Mutational analysis of an antibody Fv against a bacterial DUF433 domain-containing protein

The surface covered by the binder was a mixed one. Its apolar part comprised W36, A37 and W49 in helices, with V33, F55, P56 and L91 nearby. Around these lay charged residues: R34 and R53 on one hand, and D47, E50, E94 and E95 on the other. The target was a DUF433 domain-containing protein from bacteria, and the binder was an antibody Fv, a heavy (H:) and a light (L:) variable domain.

Target sequence: MSTERFQPTEHPHVDKILGASGIWQAVIKGTYVRVWALVGCHKRGMDEWEILRGFPTITAAQLCDALSYYNDHKDEIEAFIEKNERAYDGLLNEEQEVKT

Starting design: VH: QVQLVQSGAEVRKPGASVKVSCKASGDSLYYYTISWVRQAPGQGLEWMGSIIIFVRTTAYAQKFQGRVTITADESTSTAYMELSSLRSEDTAIYYCARSTIKSGQFGSWGKGTLVTVSS VL: DIQMTQSPSTLSASIGDRVTITCRASEGIRNYLAWYQQKPGKAPKLLIYKASKLQSGAPSRFSGSGSGTDFTLTISSLQPDDFATYYCQQVYNWPLTFGGGTKLEIK

Predicted starting complex, target first:
């Protein structure tokens, strides 16, 4: 039993979770995977398979619903993406190629 | 550049457990994947499991399922691998490595921790 | 599970030779393949990622090619520092798996 609070949204695979910071975040229902993390990866060029491989606890239907949630809540999700821009360094960075 | 600093060599008897640490310096582990790879003397590389710290998710090789536990302490940028019910064939060097979700390759490696299991 | 078959298991070559090591996946892995170099007593070191991209700091004489199931690591002109064991690894799907290794020895 978690001490976190969850609230459903109009999207069947997306809940809001209240974290220790007092800020509600959209997550995939039943997980701690943040909608902004999935959306940011998608906007940065990861395809569906790449995202599902990197977030193995979620399904294709859940990912689609996260993207749909974003389209209904762009300002909310864009604010989280901007606030967490350094997260994508760890999620997405590739080693710099050595030039010959 | 991240440096992954592993705990020192361990000696254990069969049936015991061992816990090896892997501490990042120069960068955080939170948004990265940490993997554990072992190498028995004269043998190849064997993936044991990984932790995706940000989303609290682990994956384990079936061979080690039930004996290995991979955890992380975000406040200290340290990952841990615990292997229980040790056997002599668990004698190996245990490496930690860091990767990103997108690319998956192990770009940074610890220097390894020798674990010796002897009766 | 995706099996990675590396060949040859041992390869003898002379300085200056062009060396090719192969790696075959039991199913398609796109370009999610890495190559590592390991010298005795040392941790593996990444050489090639995404099948063909040279890691920062790796010598330009190393190159990788292939996609899908068949991959090669090529050393264009073998140097003394290149005598080591080489491993491929798929990072396409869980569980992650390594090839059996290729020990490159001086002839």
């Amino acid at each position: 039993m978690s001490t976190e609070r969850f609230q459903p949204t109009e999207h069947p695979h997306v809940d809001k979770i209240l974290g220790a910071s007092g800020i509600w975040q959209a997550v995939i229902k039943g997980t701690y995977v943040r909608v902004w993390a999935l959306v940011g990866c998608h906007k940065r060029g990861m395809d569906e398979w790449e995202i599902l491989r990197g977030f193995p606890t979620i399904t294709a239907a859940q990912l689609c619903d996260a993207l749909s949630y974003y389209n209904d809540h762009k300002d909310e999700i864009e604010a989280f993406i901007e606030k967490n821009e350094r997260a994508y360094d760890g999620l997405l960075n590739e080693e710099q190629e050595v030039k010959t | 550049q991240v440096q992954l600093v592993q705990s020192g060599a361990e000696v254990r008897k069969p049936g015991a457990s061992v816990k090896v640490s892997c501490k990042a310096s120069g960068d955080s582990l939170y948004y990265y994947t940490i993997s554990w790879v072992r190498q028995a003397p004269g043998q190849g590389l064997e993936w044991m499991g990984s932790i995706i710290i940000f989303v609290r998710t682990t994956a384990y090789a079936q061979k080690f399922q039930g004996r290995v536990t991979i955890t992380a302490d975000e406040s200290t940028s340290t990952a841990y691998m615990e292997l229980s019910s040790l056997r002599s064939e668990d004698t190996a060097i245990y490496y930690c490595a860091r990767s990103t979700i997108k690319s998956g390759q192990f770009g940074s490696w610890g220097k390894g921790t020798l674990v010796t299991v002897s009766s | 599970d995706i099996q990675m078959t590396q060949s040859p298991s041992t390869l003898s070559a002379s300085i200056g030779d062009r060396v090719t090591i192969t790696c075959r996946a039991s199913e398609g892995i796109r370009n999610y393949l890495a190559w590592y170099q390991q010298k005795p007593g040392k941790a593996p070191k990444l050489l090639i990622y995404k099948a063909s991209k040279l890691q920062s700091g790796a010598p330009s004489r190393f190159s990788g090619s292939g996609s899908g199931t068949d991959f090669t690591l090529t050393i264009s002109s073998l140097q003394p520092d290149d005598f080591a064991t080489y491993y491929c690894q798929q990072v396409y799907n869980w569980p992650l798996t390594f090839g059996g290794g290729t020990k490159l020895e001086i002839k």

Residues with the prefix H: or L: belong to the binder and those without a prefix to the target; numbering is sequential along each chain. Binding was never measured: structures and outcomes alike were computed by a structure prediction model. In the starting model, H:F54 lay against R34, W36 and A37, H:I101 and H:K102 reached R53 and L91, and the light chain met W49, R53 and the acidic stretch at E94 and E95. Each mutant was compared with the running best, which it replaced only if predicted to bind better.

1. Grafting H:F54N and L:L54E onto the starting design, the first running best, was predicted to loosen its grip on the target. H:F54 had packed on R34, W36 and A37. Asparagine kept the backbone hydrogen bond to R34 but lost that packing, probably because its side chain is smaller and polar. L:L54 had made only slight contact with Q96, E97 and V98, and glutamate made none that lasted. The two effects were not separated, and the starting design was retained.

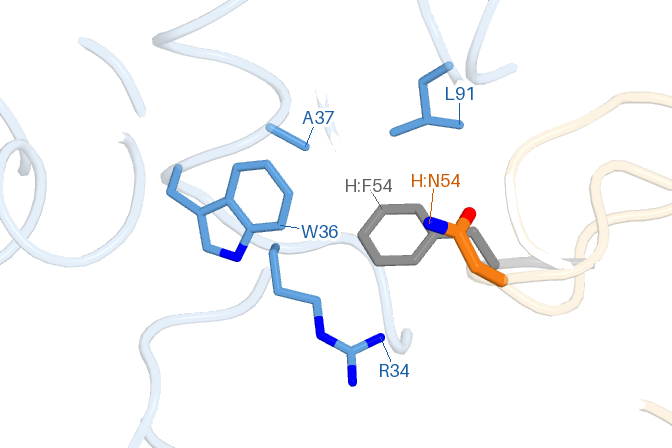
Close-up of H:F54N with target residues R34, W36, A37 and L91; the old side chain is gray, the new one orange and the target blue. Each close-up shows one of several predicted models, with close polar atoms joined by dashes; the text follows the consensus of the predictions, so the two can differ.

2. The predicted outcome of H:V55T with H:S103G was a gain in binding to the target, and both mutations were carried forward. H:T55 still packed on V33 and F55, as valine had, while position H:103 kept only light contact with R53 and E94. Elsewhere H:Y32 gained contact with D89, the backbone of L:Y92 bonded to R53, and the backbone pairing of H:I101 moved from L91 to G90. These changes are modest and do not clearly explain the gain, nor show which mutation mattered.

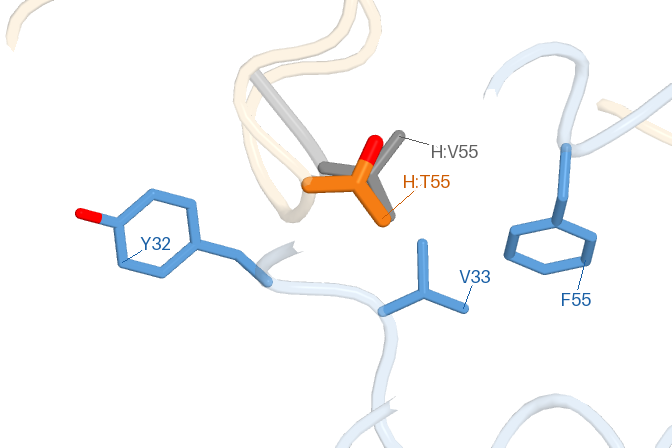
Close-up of H:V55T with target residues Y32, V33 and F55.

3. Note: H:R56I with H:I101W was expected to weaken the complex with the target. H:R56 had formed a salt bridge with E4 and packed on Y32; isoleucine made no steady contact, presumably because it has no charge to offer E4. H:W101 reached further, to C41 and M46, and bonded to the backbone of L91, but the backbone hydrogen bonds of H:I101 to R53 and G90 were gone. The binder also shifted on the target, so the loss cannot be assigned to either mutation. The running best stood.

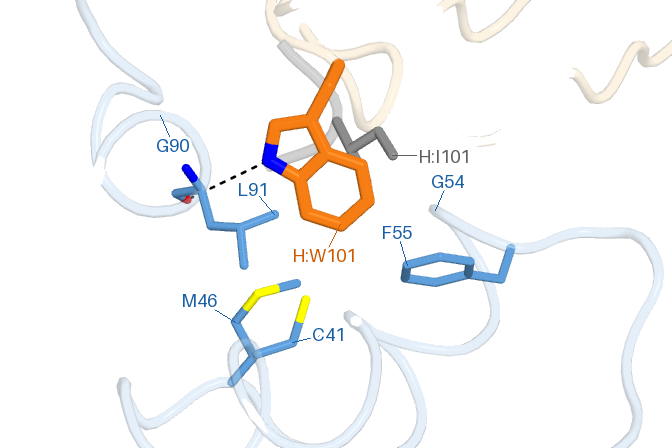
Close-up of H:I101W with target residues C41, M46, G54, F55, G90 and L91.

4. Grafting H:K102P onto the running best was predicted to loosen its grip on the target severely. The lysine had packed on M46, L92 and E94, and its backbone had paired with that of L91. With proline, the model no longer placed the binder reliably, so no new contacts can be described. A likely reason is that proline stiffens the backbone just where the loop pairs with the target. As the only mutation, it bears the whole predicted loss, and it was dropped.

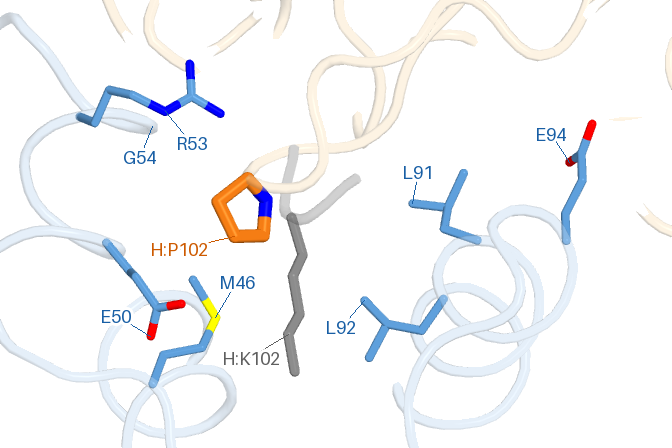
Close-up of H:K102P with target residues M46, E50, R53, G54, L91, L92 and E94.

5. The predicted outcome of H:F54E with H:T100F was a large loss of binding to the target. H:F54 had covered R34, W36 and A37; H:T100 had packed on G90 and N93, its side chain bonding to the backbone of N93. Phenylalanine cannot make that side-chain hydrogen bond, which may have contributed. The mutant had no dependable pose, however, and the two mutations cannot be told apart. The running best was kept.

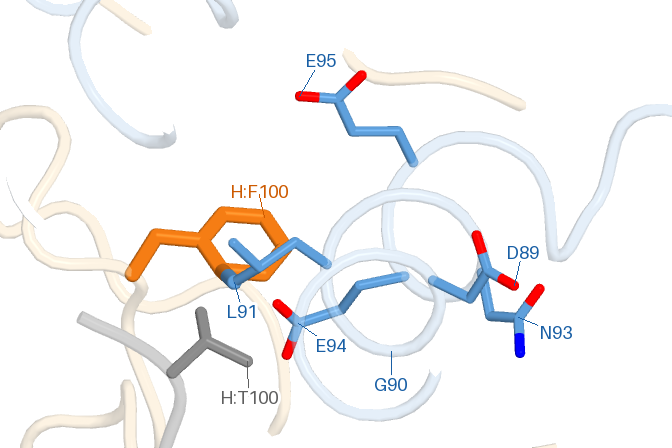
Close-up of H:T100F with target residues D89, G90, L91, N93, E94 and E95.

6. Note: H:Y32T with L:Y32F was expected to weaken the complex with the target. H:Y32 had packed on D89 and G90, whereas threonine, much the smaller residue, only grazed L91. L:Y32 had packed on W49 and R53 and hydrogen-bonded to E50; phenylalanine packed on E50 and R53 without that bond. The pose moved, costing the H:R56 salt bridge with E4 and the contacts of H:T100 with G90 and N93, though L:K50 gained a salt bridge with E50. The shares of the two mutations are unknown, and neither was adopted.

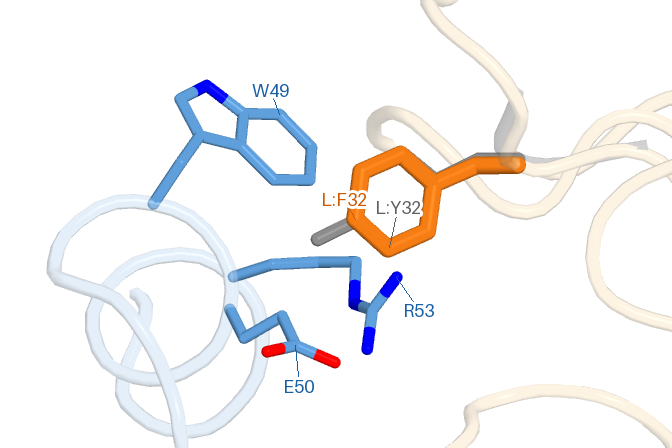
Close-up of L:Y32F with target residues W49, E50 and R53, the old binder being laid onto the new pose.

7. Grafting H:Y32H, H:F54L and H:R56H onto the running best was predicted to loosen its grip on the target by a wide margin. Leucine at H:54 made only glancing contact with Y32, R34, A37 and L91, probably because it is smaller than phenylalanine and not aromatic. H:H32 touched G90 lightly, and H:H56 still packed on Y32 but lost the salt bridge with E4. The pose shifted as well, and H:T100 lost its bond to N93. Three mutations acted together, so none can be singled out; the running best was unchanged.

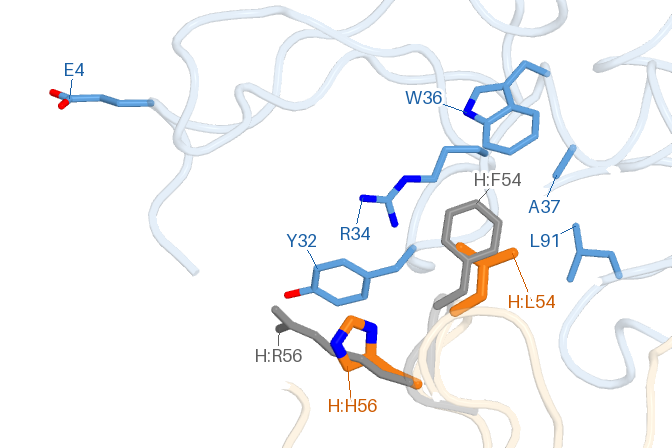
Close-up of H:F54L and H:R56H with target residues E4, Y32, R34, W36, A37 and L91.

8. The predicted outcome of H:F54R with L:Q55R was a loss of binding to the target. H:R54 left R34, W36 and A37, packing instead on F55 and bonding through its side chain to the backbone of G54. Repulsion from the like charge of R34 may have played a part. L:R55 packed on E95, which glutamine had only brushed, but this did not offset the loss overall. H:R56 also lost its salt bridge with E4. The mutant was set aside.

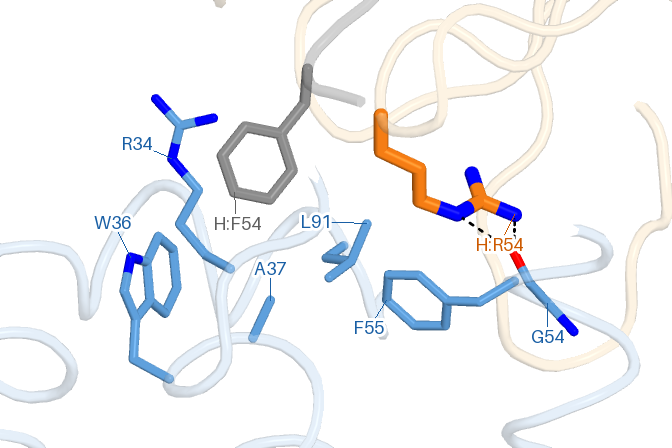
Close-up of H:F54R with target residues R34, W36, A37, G54, F55 and L91.

9. Note: H:Y30V with H:Y31G was expected to weaken the complex with the target. H:Y30 had hydrogen-bonded to R34, and H:Y31 had packed on W36 and A87. Valine packed on Y88 instead, and glycine, with no side chain to pack, paired only through its backbone with L91. H:R56 lost its contacts with E4 and Y32, and H:K102 its backbone pairing with L91. The loss probably reflects the missing aromatic side chains, though their shares are unresolved. The running best remained in place.

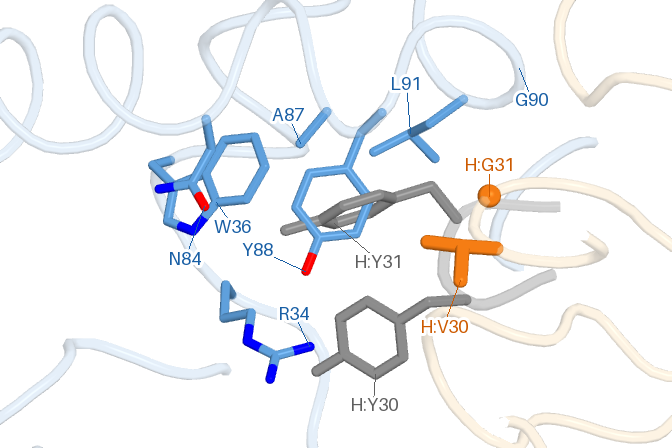
Close-up of H:Y31G and H:Y30V with target residues R34, W36, N84, A87, Y88, G90 and L91.

10. Grafting H:R56A and H:T100R onto the running best was predicted to loosen its grip on the target drastically. Before the change, H:R56 held E4 in a salt bridge and packed on Y32, while H:T100 packed on G90 and N93 and bonded to the backbone of N93. Alanine cannot replace the charge that paired with E4, which is one plausible cause. The mutant's pose was too uncertain to say more or to divide the blame, and neither mutation was kept.

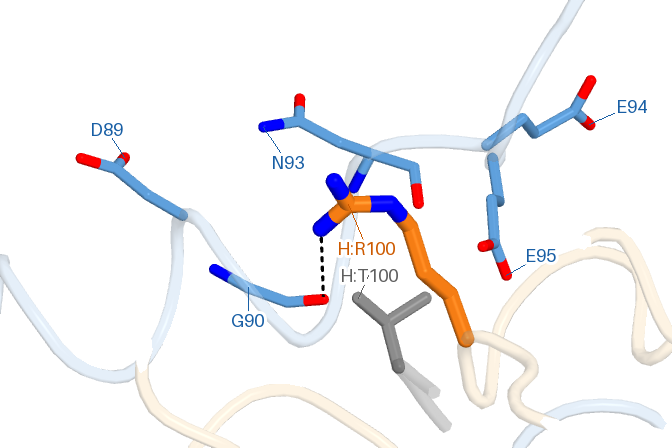
Close-up of H:T100R with target residues D89, G90, N93, E94 and E95.

11. The predicted outcome of H:G103M with L:L54N was no real change in binding to the target. H:M103 packed on E94, where glycine had made only slight contact, and position L:54 had no steady contact before or after. The backbone pairing of H:I101 moved from G90 to L91, while H:Y32 lost D89 and H:T100 its bond to N93. The new contact was perhaps offset by these losses. The running best was not replaced.

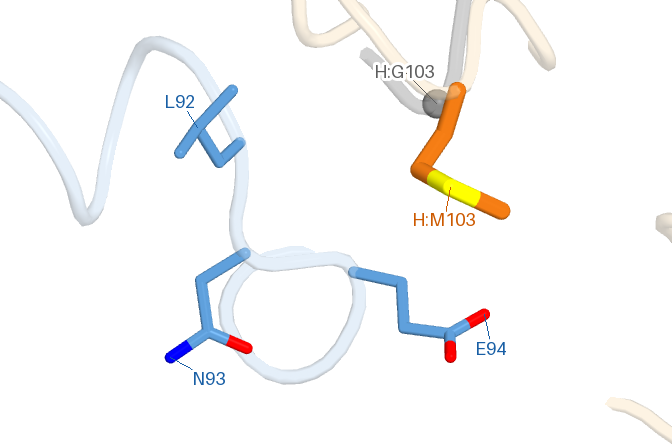
Close-up of H:G103M with target residues L92, N93 and E94.

12. Note: L:Y92K was expected to weaken the complex with the target. Lysine still packed on W49, as tyrosine had, but the backbone hydrogen bond from this position to R53 was lost, and L:Y49 no longer packed on E94. Placing a positive charge near R53 was probably unfavorable. No other mutation was present, so the predicted loss belongs to this one. Tyrosine stayed.

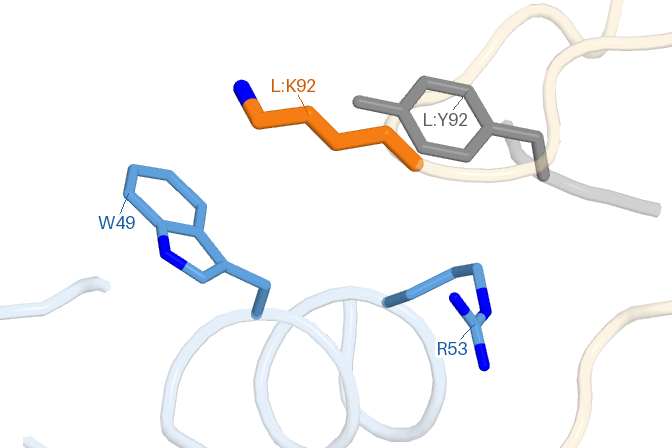
Close-up of L:Y92K with target residues W49 and R53.

13. Grafting H:Y31K, H:I101L and L:Y49M onto the running best was predicted to loosen its grip on the target. H:K31 packed on G90 rather than on W36 and A87, where a charged, flexible chain is probably a poor substitute for an aromatic ring. H:L101 kept its neighbors G54, F55 and L91, added M46 and held its backbone bond to R53, but lost the pairing with G90. L:M49 lost the contact with E94. With a shifted pose and three mutations, the cause stays open, and the running best was retained.

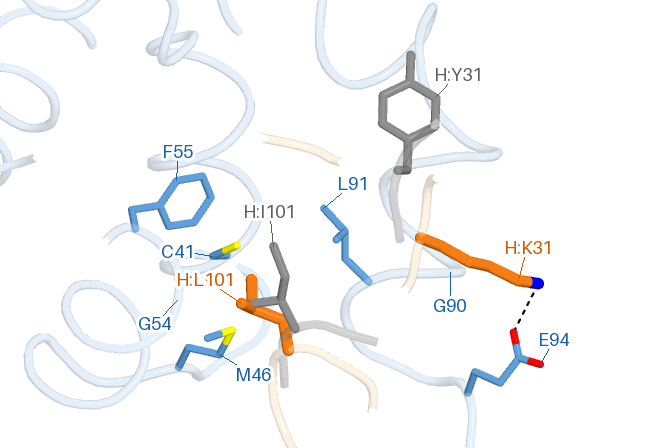
Close-up of H:I101L and H:Y31K with target residues C41, M46, G54, F55, G90, L91 and E94.

14. The predicted outcome of H:F54Y was a loss of binding to the target. Tyrosine packed on R34, A37 and F55 but no longer on W36, and its side chain bonded to the backbone of R34 in place of the former backbone hydrogen bond. L:Y92 also lost its bond to R53. The added hydroxyl probably suits this largely apolar spot less well. Being a lone mutation, it accounts for the predicted loss, and phenylalanine was kept.

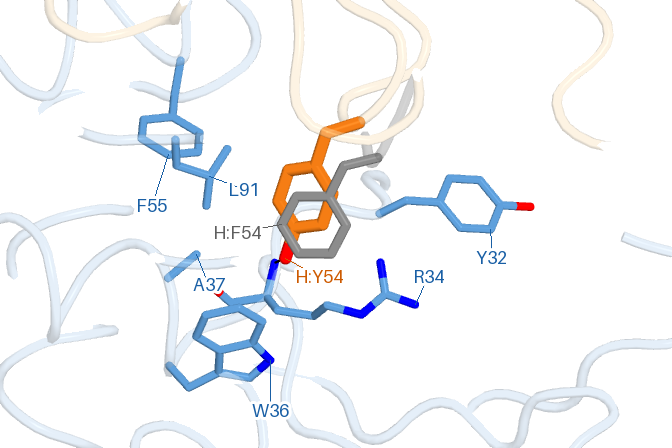
Close-up of H:F54Y with target residues Y32, R34, W36, A37, F55 and L91.

15. Note: H:I101V with L:Y32Q and L:W94Y was expected to strengthen the complex with the target, and all three mutations were carried forward. H:V101, though smaller, still packed on G54, F55 and L91 and kept its backbone bond to R53; its backbone pairing moved from G90 to L91. L:Q32 held W49 and hydrogen-bonded to R53 instead of E50. L:Y94 packed on P56, whereas tryptophan had bonded to the backbone of R53. Contacts were lost as well as gained, so the improvement is not clearly explained and cannot be credited to one mutation.

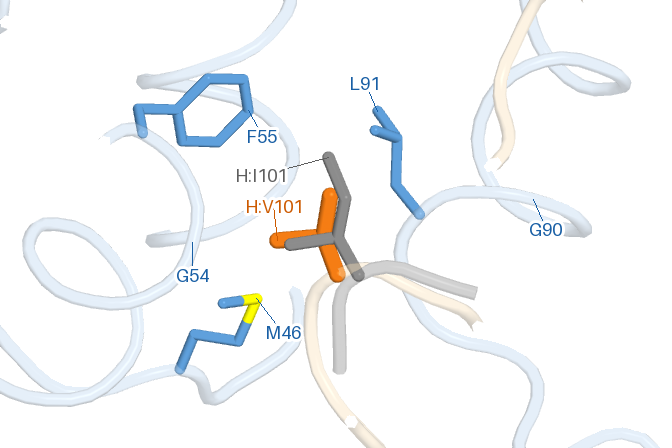
Close-up of H:I101V with target residues M46, G54, F55, G90 and L91.

16. Grafting H:G104L onto the running best was predicted to improve its grip on the target, and the mutant became the new running best. Glycine had made no steady contact, while leucine packed on R53, probably because it supplied a side chain where there had been none. H:I52 also gained F55, H:T55 gained Y32 and H:T100 gained L91, against the loss of the salt bridge between L:R30 and D47. This mutation was made alone, so the predicted gain is its own.

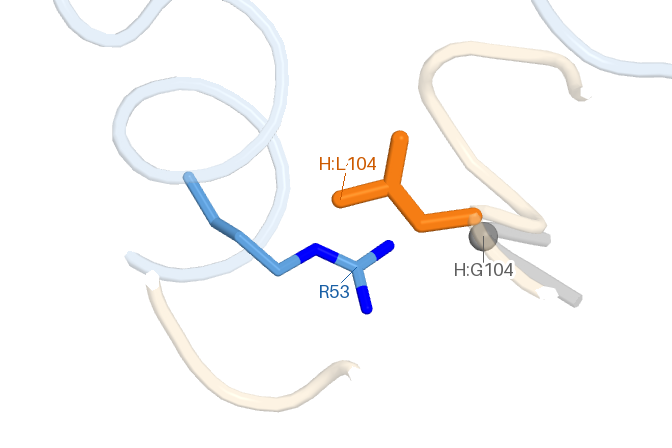
Close-up of H:G104L with target residue R53.

17. The predicted outcome of L:Q32F was no real change in binding to the target. Phenylalanine packed on both W49 and R53, giving up glutamine's hydrogen bond to R53. The backbone of L:Y92 regained its bond to R53, while that of H:V101 lost its own. Packing by the ring probably made up for the lost polar contact. Glutamine remained in the running best.

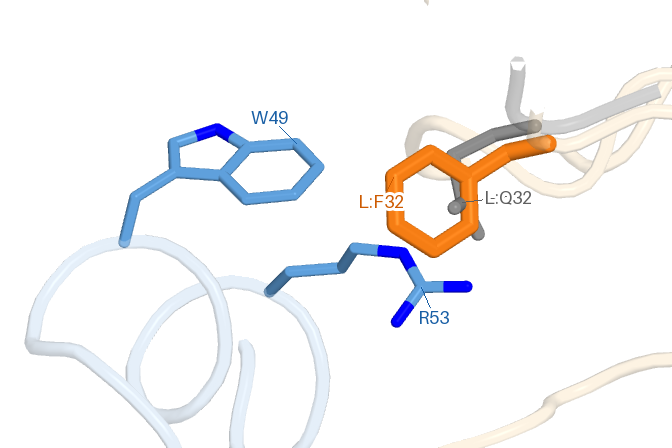
Close-up of L:Q32F with target residues W49 and R53.

18. Note: H:Y32F with L:Y92R was expected to weaken the complex with the target greatly. H:Y32 had packed on G90 and L:Y92 on W49, but the mutant had no trustworthy pose in which to trace their replacements. Arginine would bring a positive charge close to R53, a plausible source of trouble, yet the part played by H:Y32F is unknown. Neither mutation was adopted.

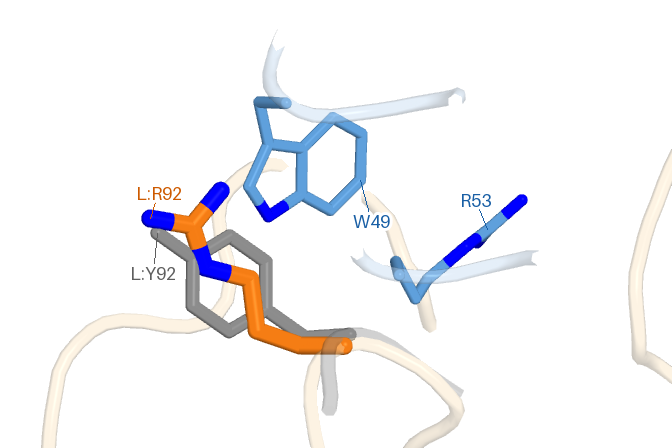
Close-up of L:Y92R with target residues W49 and R53, the mutant being laid onto the earlier design's pose.

The overall best was therefore the mutant of paragraph 16, which carried H:V55T, H:S103G, H:I101V, H:G104L, L:Y32Q and L:W94Y. It was predicted to bind far better than the starting design.

Final design: VH: QVQLVQSGAEVRKPGASVKVSCKASGDSLYYYTISWVRQAPGQGLEWMGSIIIFTRTTAYAQKFQGRVTITADESTSTAYMELSSLRSEDTAIYYCARSTVKGLQFGSWGKGTLVTVSS VL: DIQMTQSPSTLSASIGDRVTITCRASEGIRNQLAWYQQKPGKAPKLLIYKASKLQSGAPSRFSGSGSGTDFTLTISSLQPDDFATYYCQQVYNYPLTFGGGTKLEIK

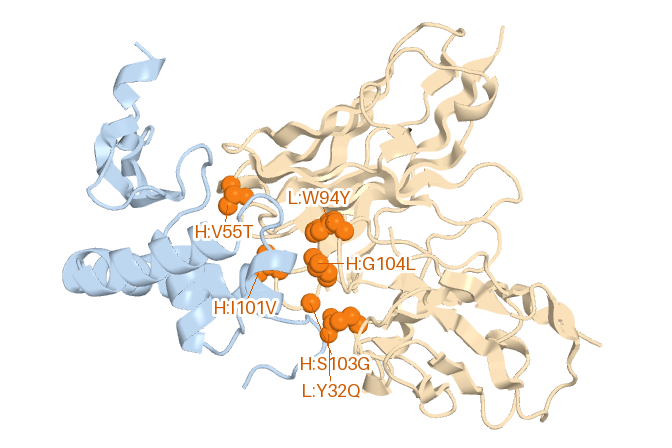
The whole final complex, with the target pale blue, the binder pale orange and the side chains that differ from the start shown as orange spheres.

What the predictions favored was an apolar, aromatic center with well-placed polar contacts around it. Position H:54 called for phenylalanine against R34, W36 and A37: every replacement tried was in a weaker mutant, although only tyrosine was tested alone. In the third heavy-chain loop, lysine at H:102 and leucine at H:104 had the clearest support, from single mutations. Valine at H:101 appeared in a gain, while the bulkier tryptophan and leucine appeared only in losses, always with other mutations. Threonine at H:100, bonded to the backbone of N93, and arginine at H:56, near E4 and Y32, are best kept, with the same reservation. So are the tyrosines at H:30, H:31 and H:32.

On the light chain, tyrosine at L:92 was favored beside W49, and a positive charge there is best avoided, because lysine weakened the complex on its own. Position L:32 was more tolerant, with glutamine and phenylalanine predicted to be about equal in the final design. Proline at H:102 and polar or charged residues at H:54 are also best avoided. The remaining preferences rest on combined mutations and would need single mutants, and ultimately binding measurements, to settle.